# Reading a minibinder's interface with arsenate reductase

The starting design is a minibinder of 63 residues that lays one of its strands alongside a strand of its target, arsenate reductase from Shewanella, and rests a helix on the neighbouring surface.

Target sequence: MTFHDFREDGLDKDQLTSWVAMAGWETLFNKRSTSFRNLSDADKSNIDQDKAIELMLAHPTLIKRPVLVAADKVYVGFKEAEYQAWFSL

Starting design: SPNRVRLLRMIRDPETGLPVLIVLRVPSGTEFSIIPLDPRESAEHRASARRVDRFVRRLLRAQ

Here is the predicted structure of the unmutated complex.
Amino acid sequence: MTFHDFREDGLDKDQLTSWVAMAGWETLFNKRSTSFRNLSDADKSNIDQDKAIELMLAHPTLIKRPVLVAADKVYVGFKEAEYQAWFSL
Amino acid sequence: SPNRVRLLRMIRDPETGLPVLIVLRVPSGTEFSIIPLDPRESAEHRASARRVDRFVRRLLRAQ
Repeated sequence: MTFHDFREDGLDKDQLTSWVAMAGWETLFNKRSTSFRNLSDADKSNIDQDKAIELMLAHPTLIKRPVLVAADKVYVGFKEAEYQAWFSL
Repeated sequence: SPNRVRLLRMIRDPETGLPVLIVLRVPSGTEFSIIPLDPRESAEHRASARRVDRFVRRLLRAQ
């Protein structure tokens, strides 16, 4: 339990579920992370939306980042031009 | 002022000093949360968080 005050002050299951609804679990799920590589073969198999949510809650480093979030939209990844466009700058 | 980006919250990883949550208010009044890559995960994640941090610092200075 290192950085994630997500359950109290930040990301929690309701927030993650909302992000998945807006962006799709495959967009959020980071198969290139160390956390994914360290999962068992059983955990890596047959991942669907519900399993992805549970895995990301248990291992928040599975979530692709950065995530840019407003009330009704989510952008995954980082490009300065995209951030400027979203900010209307 | 309503015509600039304002920093509402910044949470940094105490070990690396890199951001783990940034909340901004943009000129439209919309609040955005930026959740960078976990800097403790890898050097690649730290580099990514540094890029986000530099971008945000530039935005705030440009005001």

On the binder's third strand, S33 and I35 form backbone hydrogen bonds with the target's V69 and V67, while F32 and I34 lie against largely hydrophobic side chains. The binder's helix brings R51, V52 and F55 to the target's F78, and its L24, V26 and L59 gather around the target's F87.

Every statement about binding here rests on scoring the interfaces of predicted structures, so both structures and outcomes are computed, not measured. Each round makes a substitution in the incumbent, the best design so far.

## 1. Position 32

What happens with F to L at position 32, on the binder's third strand? Predicted binding is far weaker, and the starting design stays.

F32 lies against the target's L68, A70, K73, W86 and F87. Leucine keeps A70, W86 and F87 but loses the others, and the binder's P27 parts from the target's L89. Being hydrophobic is apparently not enough: this patch seems to need the breadth of the ring.

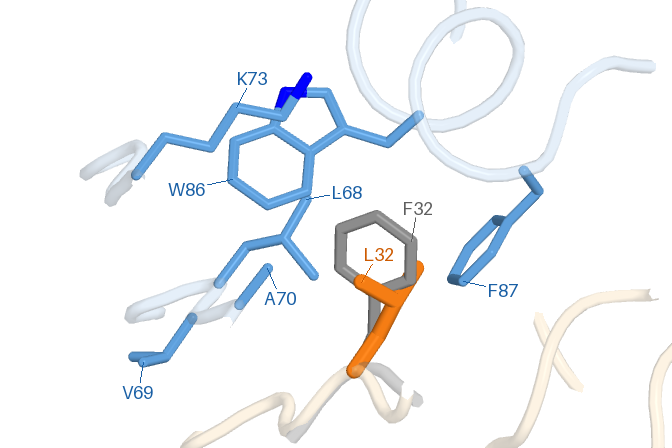
F to L at position 32, with the old side chain in gray, the new one in orange and target residues including L68, W86 and F87 in blue. Dashes in these pictures mark polar contacts in a single prediction; the text goes by what most predictions agree on, which may be fewer bonds.

## 2. Position 55

How does the helix take F to M at position 55? The variant comes out far behind in the prediction and is dropped.

F55 sits among the target's F78, E80, Y83 and Q84, whereas with methionine the binder cannot be placed reliably. A flexible chain is plausibly a poor replacement for a rigid ring among aromatic neighbours.

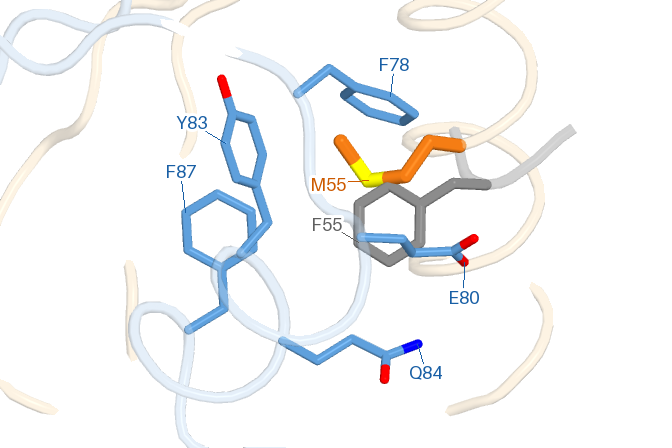
F to M at position 55, beside the target's F78, E80, Y83, Q84 and F87.

## 3. Position 45

And H to S at position 45, earlier in the same helix? The predicted effect is positive, and this design becomes the incumbent.

Neither side chain makes lasting contact with the target. Elsewhere, the binder's P36 gains a backbone hydrogen bond to the target's R65. The smaller residue may let that loop settle differently, though the contacts offer no direct explanation.

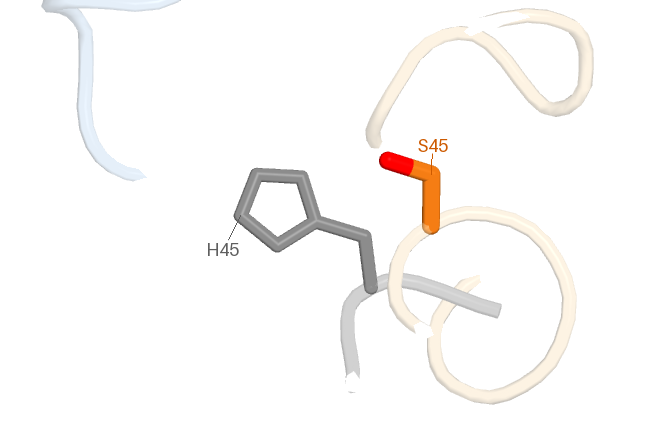
H to S at position 45, with no target residue near enough to be drawn.

## 4. Position 31

What follows from E to F at position 31, on the third strand? It is expected to reduce affinity sharply, so E31 stays.

Glutamate only grazes the target's F3, V69 and A70, yet phenylalanine leaves the complex without a dependable arrangement. Such faint contacts hardly explain the loss. Perhaps a bulky ring disturbs the way the strands meet.

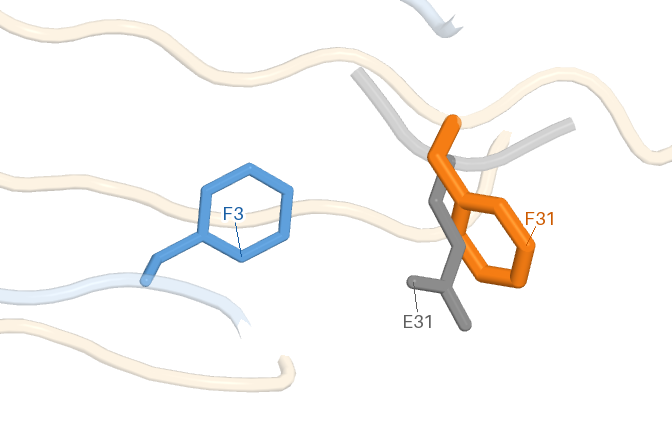
E to F at position 31 near the target's F3, with the variant laid onto the earlier design's pose.

## 5. Position 31

What, then, of E to M at position 31? Predicted binding is about the same, and the incumbent holds.

Methionine brushes the target's V69 and A70 but no longer F3, and the bond from the binder's P36 to the target's R65 disappears. The negative charge seems dispensable, which suggests that the trouble in round 4 comes from the ring's size or stiffness.

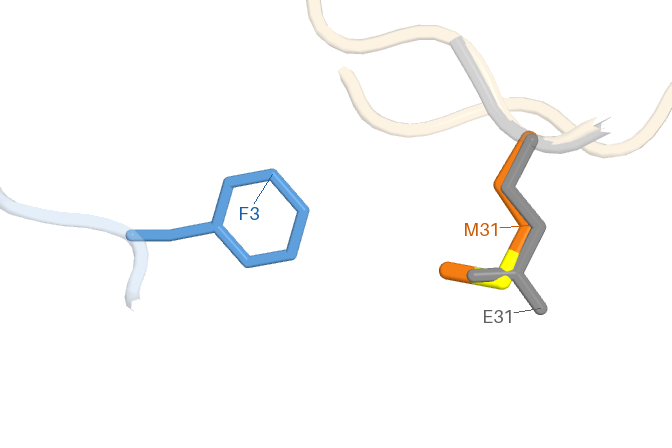
E to M at position 31, beside the target's F3.

## 6. Position 34

Further along the strand, how does I to W at position 34 fare? It is far inferior by the score and is set aside.

I34 rests on the target's Y83, between the binder residues that pair with the target's strand. With tryptophan, no trustworthy placement emerges. Its double ring probably needs more room than the paired backbones allow.

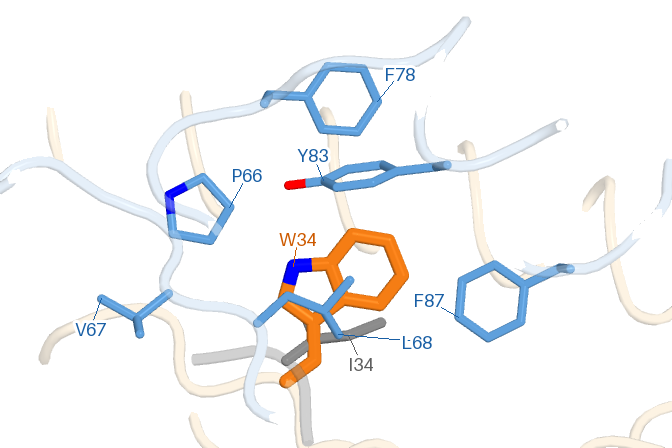
I to W at position 34, among target residues including P66, L68, F78 and Y83.

## 7. Position 34

What if the size goes the other way, with I to G at position 34? The predicted effect is strongly negative, and I34 remains.

Glycine has no side chain to offer the target's Y83, and the binder's placement is again uncertain. It also tends to destabilize strands. Together, these rounds suggest a need for a medium-sized hydrophobic residue, and branched isoleucine is well suited to a strand.

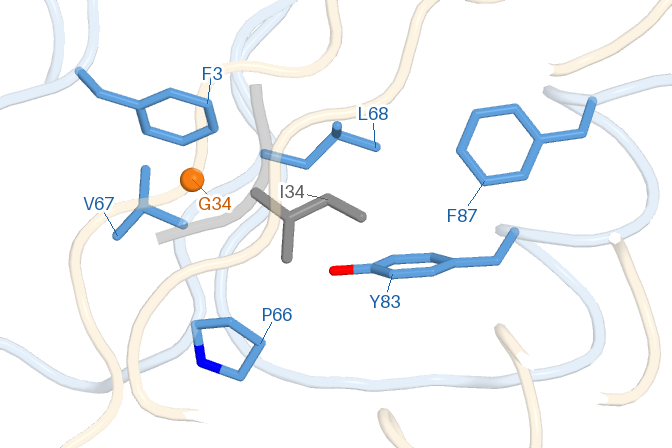
I to G at position 34, with target residues including V67, L68, Y83 and F87.

## 8. Position 36

In the loop after that strand, what does P to L at position 36 do? Predicted binding is stronger, and L36 joins S45 in the incumbent.

Leucine keeps the backbone hydrogen bond to the target's R65 and adds packing against its P66. The binder's neighbouring L37 also reaches the target's F6 and I63. The gain may come from added hydrophobic contact, from releasing proline's constraint on the backbone, or from both.

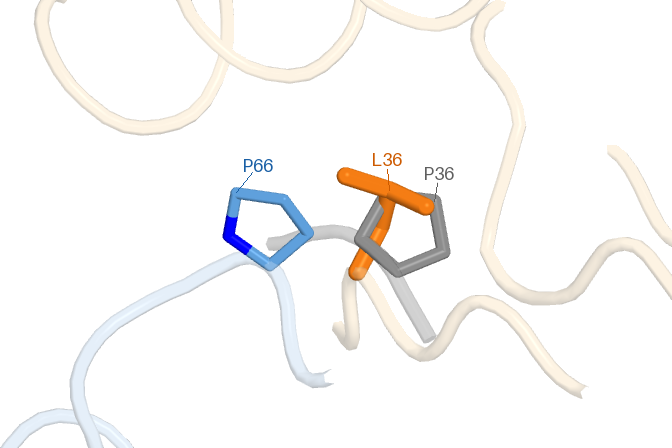
P to L at position 36, beside the target's P66.

## 9. Position 21

How about L to M at position 21, on the second strand? The prediction is essentially level, so L21 is kept.

Leucine just reaches the target's F3, while methionine settles against it. Sulfur and aromatic rings often pair well, but a closer contact need not improve the interface as a whole.

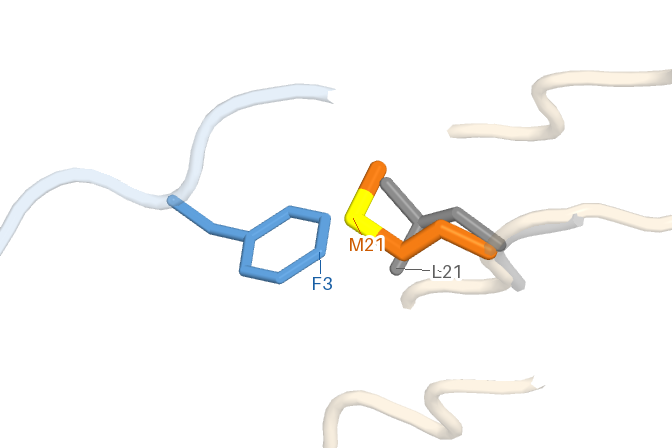
L to M at position 21, beside the target's F3.

## 10. Position 37

Back in the loop, what comes of L to Y at position 37? The predicted effect is neutral, and the incumbent stands.

Leucine lies against the target's F6, I63 and R65, whereas tyrosine merely skims R65. The binder's V20 also loses the target's R7. Since these losses cost so little, leucine's packing probably contributes less than it appears to.

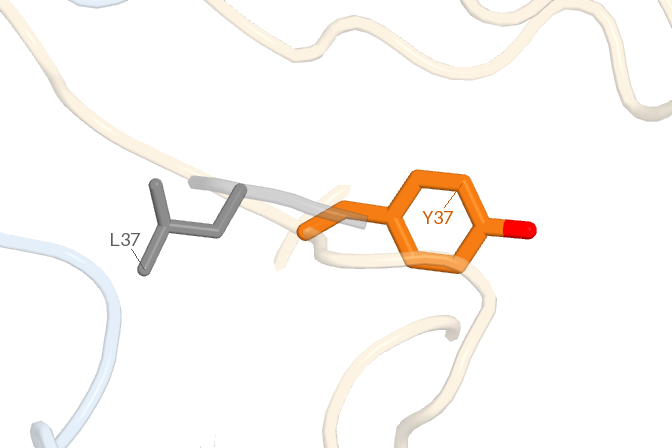
L to Y at position 37, with the old binder laid onto the new pose and no target residue close enough to be drawn.

## 11. Position 41

What does E to S at position 41, another loop site, bring? Expected affinity hardly moves, and E41 stays.

In the incumbent, glutamate touches the target's T61 and forms a salt bridge with its R65. Serine keeps T61 and hydrogen bonds to R65 instead. Elsewhere, the binder's R9 meets the target's M1, and its I11 and D13 meet the target's F3. Its V20, however, leaves the target's R7, and its L36 loses the bond to R65. These changes may simply cancel.

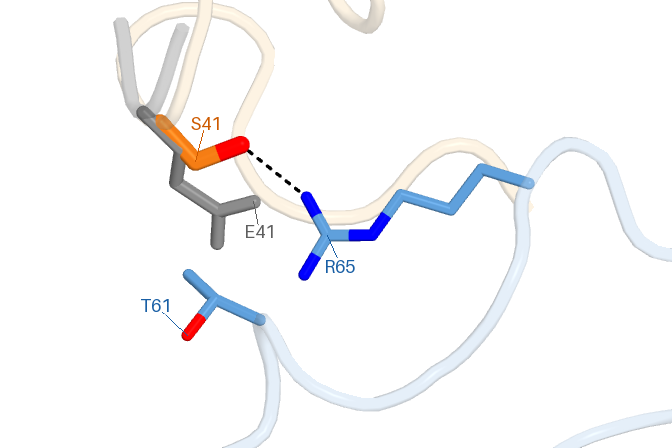
E to S at position 41, with the target's T61 and R65.

## 12. Position 37

Where does L to G at position 37 leave the design? It comes out ahead in the prediction, and G37 is carried forward with L36 and S45.

Leucine's packing against the target's F6, I63 and R65 shrinks to a faint touch on R65, so contacts do not explain the gain. Tyrosine gives up the same packing without benefit, which points to something particular to glycine. It may let the loop adopt backbone angles that the larger residues resist.

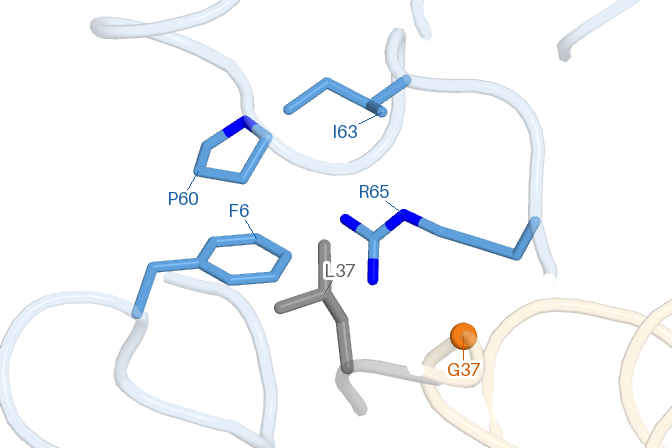
L to G at position 37, near the target's F6, P60, I63 and R65.

## 13. Position 58

What does a charge reversal in the helix do, with R to E at position 58? The two designs are comparable by the score, and R58 is retained.

Arginine forms a salt bridge with the target's E80, while glutamate finds no stable partner. The bridge evidently adds little, as is common where water competes for charged groups.

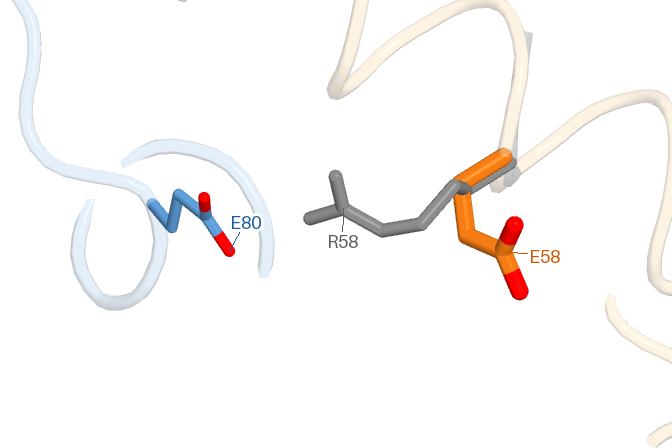
R to E at position 58, with the target's E80.

## 14. Position 41

How does the loop respond to E to D at position 41? Predicted binding is much as before, and the incumbent continues.

By now glutamate rests only on the target's T61. Aspartate, with the same charge on a shorter chain, scarcely reaches it. Close contact with T61 therefore looks optional.

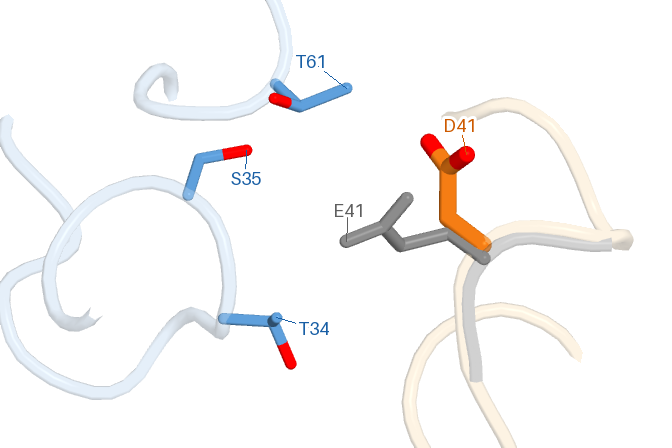
E to D at position 41, near the target's T34, S35 and T61.

## 15. Position 51

What about R to V at position 51, in the helix? It draws level in the prediction and is not adopted.

Both residues lean on the target's F78. Arginine may be using the hydrocarbon part of its side chain here, a role valine can fill without any charge.

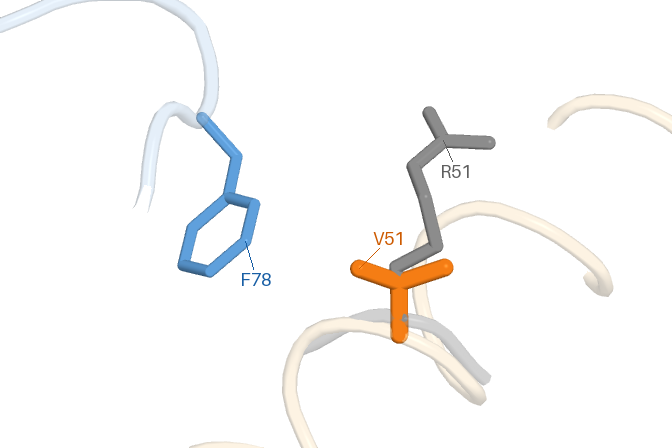
R to V at position 51, beside the target's F78.

## 16. Position 30

On the third strand, what is the effect of T to I at position 30? No real change in affinity is expected, so T30 remains.

Either residue makes only glancing contact with the target's A70. Both are branched near the backbone and suit a strand, and isoleucine's extra hydrophobic surface seems to find little to cover.

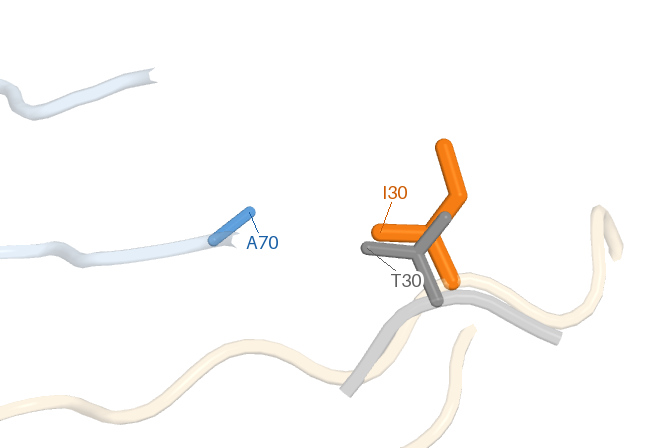
T to I at position 30, beside the target's A70.

## 17. Position 55

Returning to the helix, how does F to R at position 55 turn out? Predicted binding is weaker, and F55 keeps its place.

Arginine lies against the target's F78 and hydrogen bonds to its backbone, but gives up E80, Y83 and Q84. The binder shifts: its I34 moves from the target's Y83 to P66 and L68, its F32 loses L68, its P27 loses L89, and its V5 gains F87. The new bond may be why arginine costs less than methionine, but neither flexible chain appears to replace the ring.

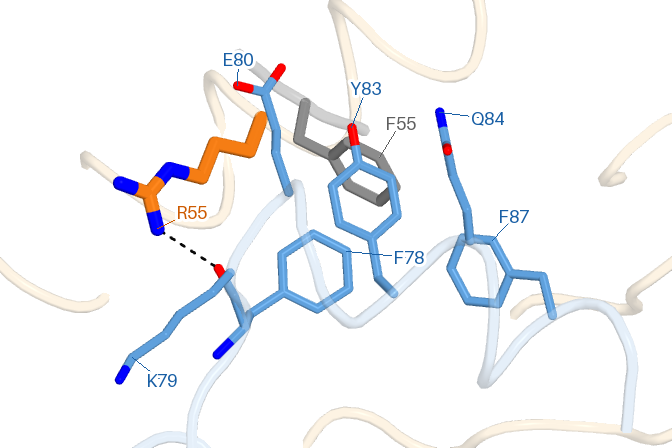
F to R at position 55, among target residues including F78, E80, Y83 and Q84.

## 18. Position 41

What happens in the loop with E to Q at position 41? The predicted effect is negligible, and the incumbent is unchanged.

Glutamine rests on the target's T61 as glutamate does, and the binder's D38 picks up the target's R7. Taken with serine and aspartate, this suggests that neither charge nor exact length matters much here.

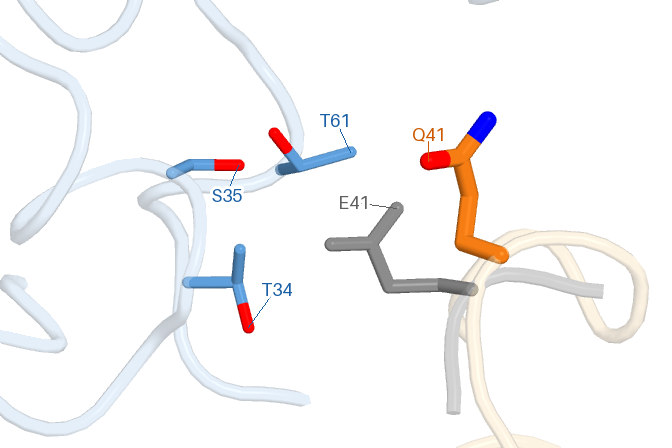
E to Q at position 41, near the target's T34, S35 and T61.

## What this target wants

The best design overall is the incumbent from round 12, which combines H to S at position 45, P to L at position 36 and L to G at position 37. Its predicted binding is far stronger than that of the starting design, and its interface is modelled with confidence.

Final design: SPNRVRLLRMIRDPETGLPVLIVLRVPSGTEFSIILGDPRESAESRASARRVDRFVRRLLRAQ

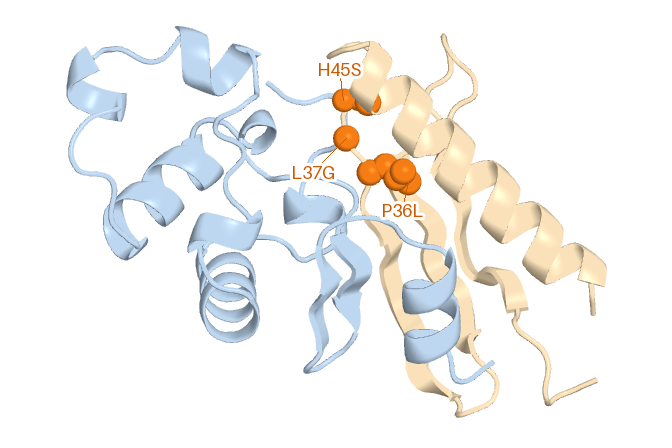
The whole final complex, with the target in pale blue, the binder in pale orange and the side chains that differ from the start as orange spheres.

The predictions favor a binder that pairs its backbone with the target's V67 and V69 and supports that pairing with well-fitted hydrophobic side chains. They prefer phenylalanine at position 32 against the target's L68, W86 and F87, isoleucine at position 34 against its Y83, and phenylalanine at position 55 against its F78 and Y83. Beyond the strand, they favor leucine at position 36 on the target's P66, glycine at position 37 and a small serine at position 45, the last two probably acting through the binder's own shape.

Binder positions 21, 30, 41, 51 and 58 accept the substitutions tried with little predicted change, even when a salt bridge is lost. What the predictions discourage is trading the rings at positions 32 and 55 for the non-aromatic chains tried, making position 34 much larger or smaller, and placing a bulky ring at position 31.